Target, a TOBE domain-containing protein from Hyphomicrobiales (possibly a single domain of it): MGEANFLPAKVSRTAGDEAEVETALGRAVLPAAAFVSGSPVDGQAVTLCIRPEHFRSAQADEPTVSLGRGRITGSAFFGTHHRCHVAADGMVLTAHLPQTETPDVGAELDLRLTADSIVVLQDGAGV

Starting design, a 63-residue minibinder: MTLREAVERIARGENIDRLLREMGIVEYYKQAYYNDKGNLITNMAFFSKDGDAYLVRVEIPPQ

In silico complex, binder last:
């Protein structure tokens, strides 16, 4: 069993093998392959499933997508990483930041991930 | 066992991994937090061996 963030979203546009999703934090373009229950559908309500350890810095070696910005409200050091709580437009997300960062409570954080680390769950799927 | 029952048992600290595997669940993830009323919100995604995914949300009042 693992920890995850569940972020409500809506499909705002589909084009080719991509889909744009809109969350309370903004819009992000994701591959259609991230949708585990079928192809993206315009206007569909979905949920983004995001692992705390998959957040990346802007200096990452691979392409990333930004979900938007949040504010650090708490952190705890776990030796190899900081486990942080991030407030983002009425939600609280959990993110693991590298040991080398200094997460300050009150600081703003760009919530970035590689697009292949985001899993899109379609509401009502599998019931 | 329903997936709603599974979420409730997991939220109570039960280890039901064998039962979930018997149901065909190969992986699952949890988010839990307390809302403004003090109730425990538990969101879980369950992934089946057949490629299906199930999102379940349970709100549990304080004891």

The site combines the target's N-terminus, Met1 to Ala4, with a largely hydrophobic strand surface made of Phe6, Thr47, Val119 and Leu121. The binder's first strand pairs with the N-terminal backbone and reaches target Arg51, while its second and third strands cover the hydrophobic surface. All structures and binding outcomes here are computed by a model, and none is measured. Each design is made from the best one so far, called the template, and compared with it.

The first design, Y28F with G51A, is predicted to be harmless, with no real gain either. In the first strand, Phe28 lies against target Met1 and hydrogen-bonds through its backbone to Gly2, just as the tyrosine does, so the hydroxyl appears dispensable. In the third strand, Ala51 gives up only a glancing contact with target Val36. The starting design remains the template.

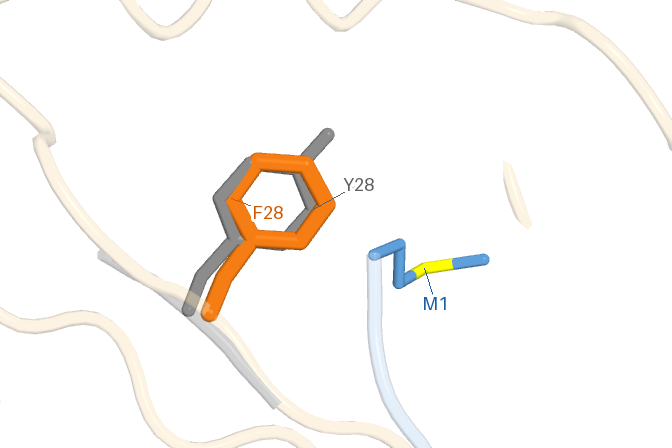
Y28F beside target Met1, with the old side chain in gray, the new one in orange and the target in blue. Here and below, any dashes link polar atoms that lie close in one sampled model; some don't hold up in repeat predictions, and the text doesn't count them.

K30Y with N43R is predicted to be harmful. In the template, Lys30 rests on target Met1 and pairs with the backbone of Gly2 and Ala4, while Asn43, in the second strand, meets target Phe6. The edited binder cannot be placed reliably, so its contacts are unknown. A long, charged arginine may suit the Phe6 surface poorly, but either edit could be responsible.

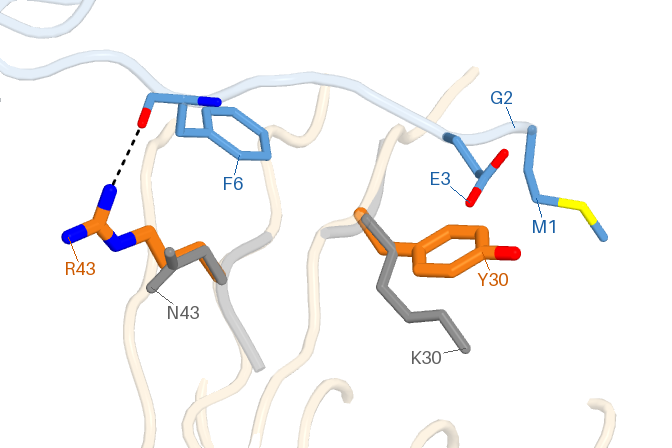
K30Y and N43R, with target Met1, Gly2, Glu3 and Phe6.

Combining K30M and Q31I is predicted to be very harmful. These first-strand neighbors normally link the target's N-terminus, held by binder Lys30, to its Phe6, touched by binder Gln31. Again the model finds no trustworthy arrangement. Adding hydrophobic side chains here is evidently not enough, and neither edit is kept.

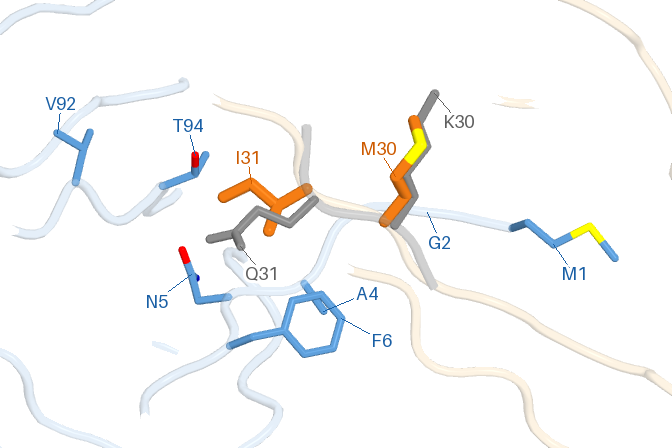
K30M and Q31I among target residues including Met1, Gly2, Ala4 and Phe6.

K30W with D52S is predicted to be helpful. Trp30 preserves the backbone pairing with target Gly2 and Ala4, and its broad ring lies over Gly2 as well as Met1. In the third strand, Ser52 settles against target Ser37, where Asp52 has no lasting partner. Binder Tyr28 loses its backbone bond to Gly2, but the first helix engages the target's C-terminal tail: binder Leu3 bonds to the backbone of Val127, and binder Arg4 meets Ala125. Either edit or both could supply the gain, and this design becomes the template.

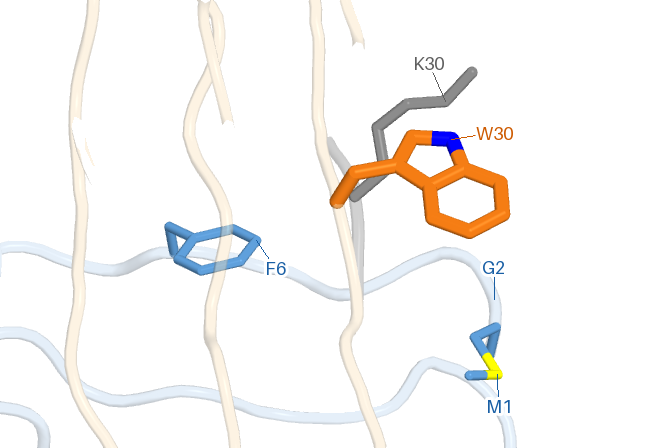
K30W, with target Met1, Gly2 and Phe6.

The next design carries L3I and S52H, a pair predicted to be very harmful. Ile3 still touches target Val127 but lacks the backbone bond that leucine makes. His52 leaves target Ser37 and only grazes Val36, and binder Tyr54 also loses Ser37. Isoleucine's branching near the backbone and histidine's bulk are both plausible causes.

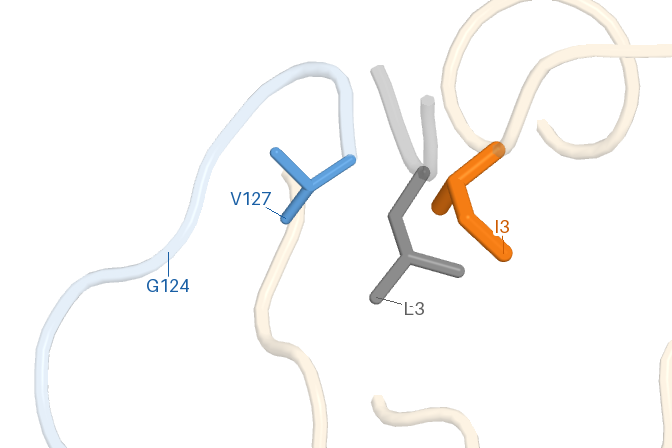
L3I, with target Gly124 and Val127.

L3M alone is predicted to be harmful. Like isoleucine, methionine keeps contact with target Val127 while losing the backbone bond, and binder Arg4 comes away from target Ala125. All three side chains are hydrophobic, which suggests that leucine's particular shape helps align the two backbones. Leu3 stays.

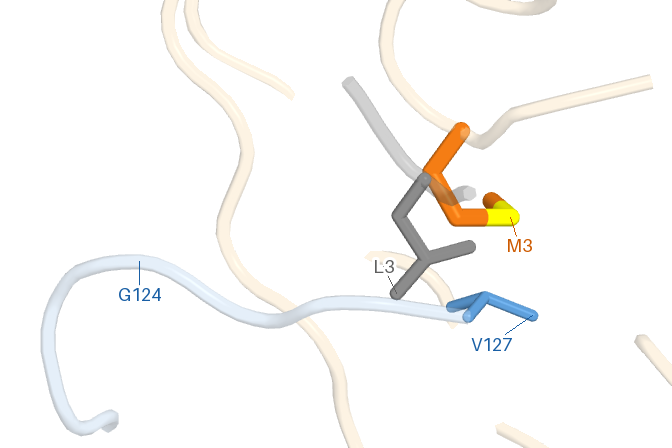
L3M, with target Gly124 and Val127.

Together, Y29F and A45M are predicted to be harmful. Without its hydroxyl, first-strand Phe29 no longer hydrogen-bonds to target Arg51, and it also loses Met1 and Ala4. In the second strand, Met45 reaches further than alanine, adding target Cys49 and Val119 to Phe6 and Leu121, while binder Ala53 and Tyr54 let go of target Ser37. The missing polar bond may outweigh the added packing, or the methionine may crowd the sheet.

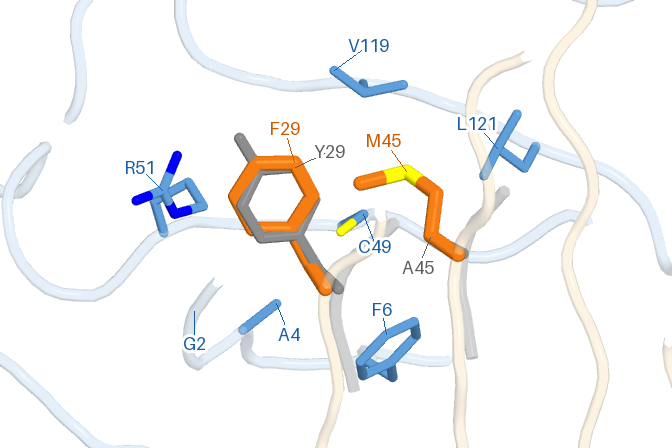
Y29F and A45M among target residues including Phe6, Cys49, Arg51, Val119 and Leu121.

A53L with Y54L is predicted to be very harmful. In the template's third strand, Ala53 makes a backbone hydrogen bond to target Ser37, and Tyr54 spans target Ser37, Gly124 and Val127. Leu53 trades that bond for contact with target Leu121, and Leu54 finds no stable partner. Further away, binder Tyr29 loses its bond to target Arg51. The leucines seem to fit these target loops poorly, though their separate effects are unknown.

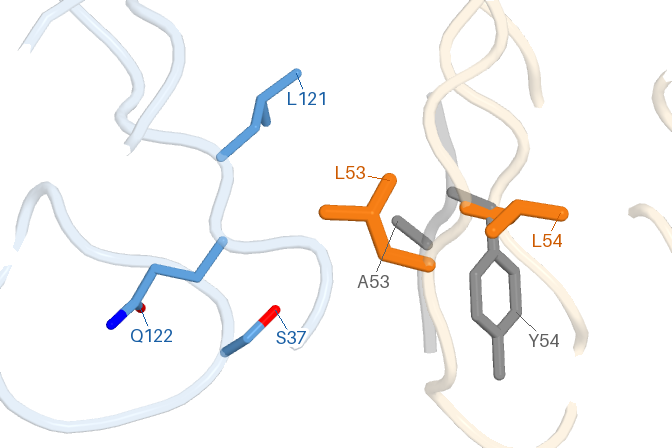
A53L and Y54L near target Ser37, Leu121 and Gln122, with the old binder laid onto the new pose.

A design with Y54P and L55M is predicted to be harmful. Pro54 only brushes target Asp123. Met55 retains leucine's contacts with target Phe6, Thr47 and Leu121 and adds Val127, but the backbone bonds to Gln122 and Gly124 disappear. The binder shifts, and its Leu3 leaves the tail. Proline has a constrained backbone and no amide hydrogen, so it plausibly disrupts strand pairing, although the methionine may contribute.

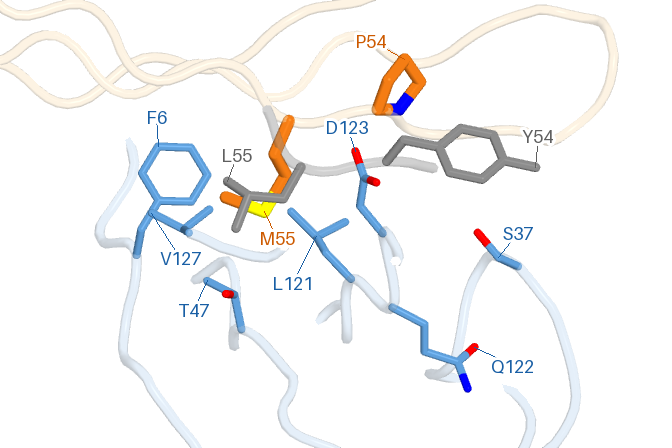
Y54P and L55M among target residues including Phe6, Thr47, Leu121, Gln122 and Asp123.

R4L, in the first helix, is predicted to be helpful. Leu4 sits against target Ala125 as the arginine does, and binder Tyr54 gains contact with target Gln122. A nonpolar side chain is probably a better partner for alanine's methyl group, though the contacts change little. The template now carries R4L, K30W and D52S.

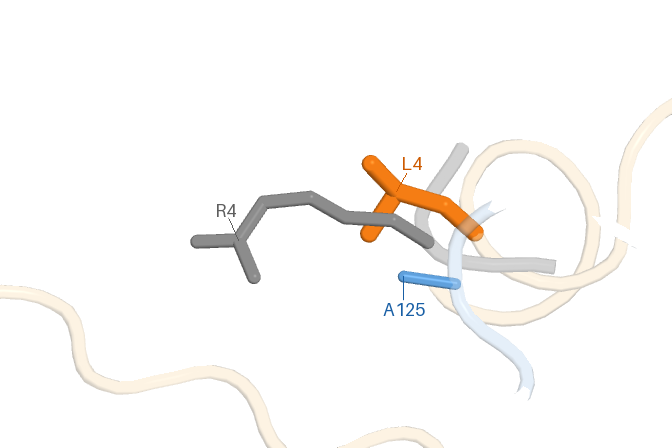
R4L beside target Ala125.

I16T with R21E is predicted to be harmless, leaving the design level with the template. Position 16, in a binder loop, and position 21, in the second helix, make no sustained contact with the target before or after. Elsewhere, binder Ala53 gains a backbone bond to target Gln122, while Leu4 and Trp30 lose target Ala125 and Met1, respectively. The pair is not carried forward.

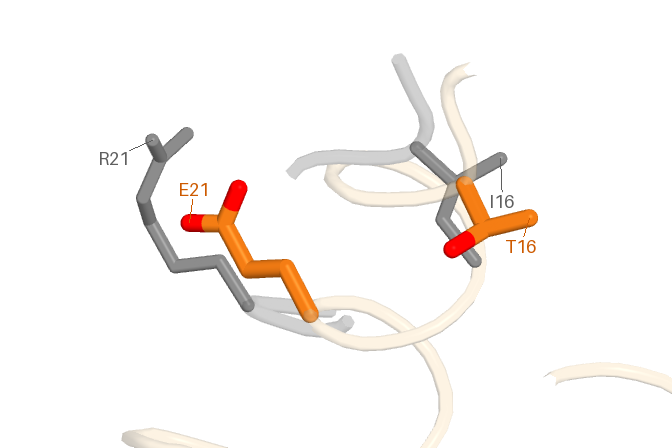
I16T and R21E, with no target residue close enough to draw.

V7Q with R21E is predicted to be helpful. Neither position 7, in the first helix, nor position 21 engages the target in either form, and binder Trp30 loses its contact with target Met1, so the contacts do not explain the gain. An effect on the binder's own fold or surface charge is possible. Neither edit is tested alone, and both enter the template.

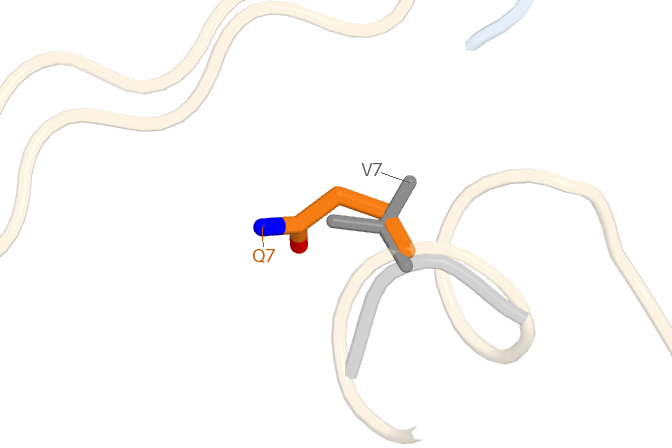
V7Q, with no target residue close enough to draw.

The pairing of I10F and D17L is predicted to be very harmful. Position 10, in the first helix, stays clear of the target. In the second helix, Leu17 reaches target Met1, which the aspartate does not. The first strand gains contacts around the target's N-terminus, but binder Leu3 loses its bond to Val127 and binder Ala45 leaves Leu121. Altered helix packing may be changing how the whole binder sits.

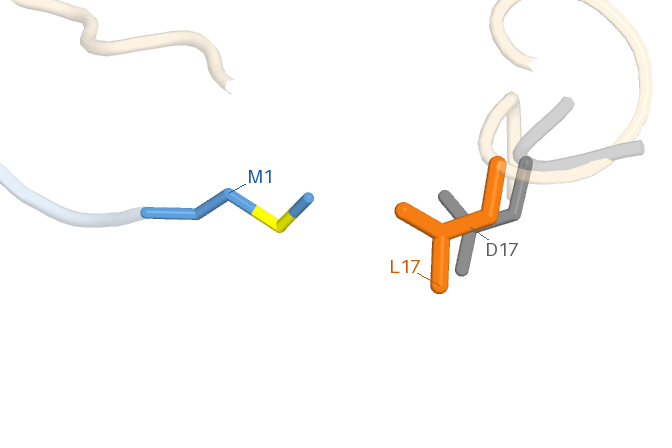
D17L near target Met1, with the old binder laid onto the new pose.

The single edit A53S is predicted to be very harmful. Ala53 hydrogen-bonds through its backbone to target Ser37 and Gln122, whereas Ser53 loses those bonds and merely skims Val36, Ser37 and Leu121. Binder Ala45 and Phe47 also come off target Leu121 and Val119. Since the Leu53 design loses the Ser37 bond too, this position seems to need a side chain that is both small and nonpolar.

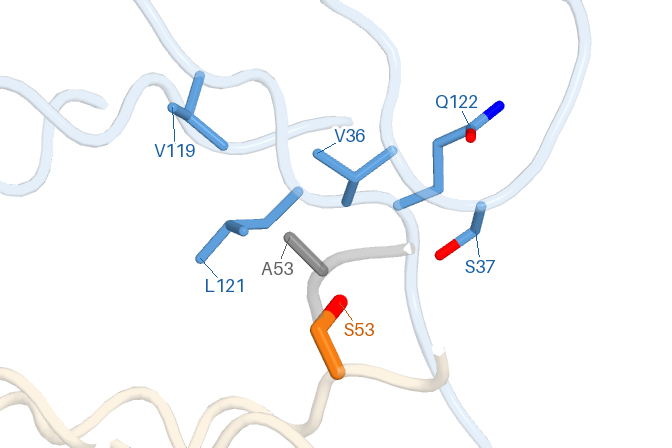
A53S, with target Val36, Ser37, Val119, Leu121 and Gln122.

On its own, D17L is predicted to be very harmful. Neither the old nor the new residue holds the target here, yet the binder moves, breaking the bonds from its Leu3 to target Val127 and from its Ala53 to target Ser37. D17L is therefore enough to cause a large predicted loss without I10F. Aspartate often stabilizes the start of a helix, so Asp17 may support the fold that presents the interface.

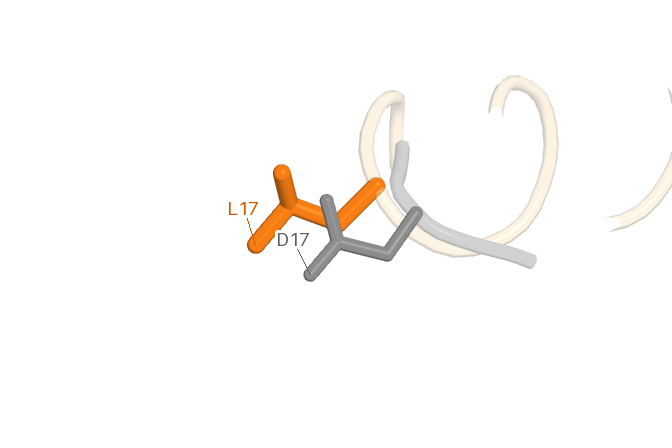
D17L, with the old binder laid onto the new pose and no target residue close enough to draw.

I16T with M23F is predicted to be harmful. Both the loop position and position 23, in the second helix, remain off the interface, and binder Glu27 loses contact with target Met1. That small change offers little explanation. I16T also appears in a harmless design, which casts some suspicion on the phenylalanine without isolating it.

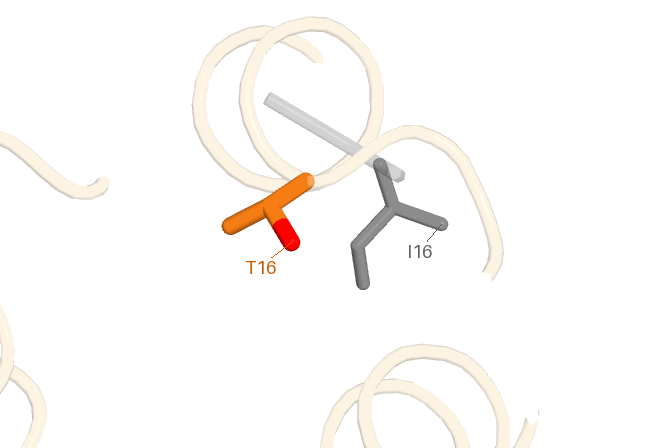
I16T, with no target residue close enough to draw.

The best design is the template carrying R4L, V7Q, R21E, K30W and D52S. Together these edits are predicted to be very helpful relative to the start, and the interface is modelled with confidence.

Final design: MTLLEAQERIARGENIDRLLEEMGIVEYYWQAYYNDKGNLITNMAFFSKDGSAYLVRVEIPPQ

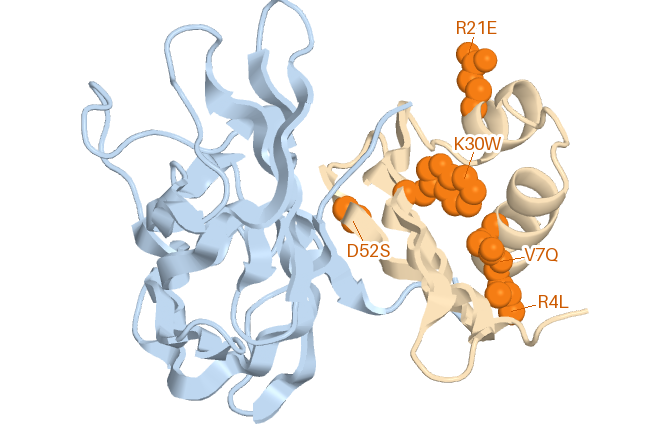
The final complex, with the target in pale blue, the binder in pale orange and the side chains that differ from the start as orange spheres.

The predictions favor a binder that pairs with the backbone at both ends of the target chain and covers the hydrophobic surface between them. At the target's N-terminus, they accept tyrosine or phenylalanine at binder position 28 against Met1. The best design also has Tyr29, whose hydroxyl can bond to target Arg51, and Trp30, which pairs with target Gly2 and shares its credit with Ser52. In the middle, binder Gln31 and Asn43 border target Phe6, while nonpolar Ala45, Phe47 and Leu55 cover target Phe6, Thr47, Cys49, Val119 and Leu121.

Along target Ser37 and the C-terminal stretch, the predictions favor compact Ser52 and especially Ala53, followed by aromatic Tyr54 and aliphatic Leu55, in a strand that bonds to target Gln122 and Gly124. In the first helix they prefer leucine at position 3, against target Val127, and at position 4. Away from the interface they favor keeping Asp17 and taking Gln7 and Glu21 together.

The clearest things to avoid are serine at binder position 53, leucine at 17 and methionine at 3, each predicted to be harmful alone. Paired edits also caution against replacing Tyr29 or Tyr54. Extra hydrophobic contact does not pay in these predictions when it comes with the loss of hydrogen bonds to target Ser37, Arg51 or the tail.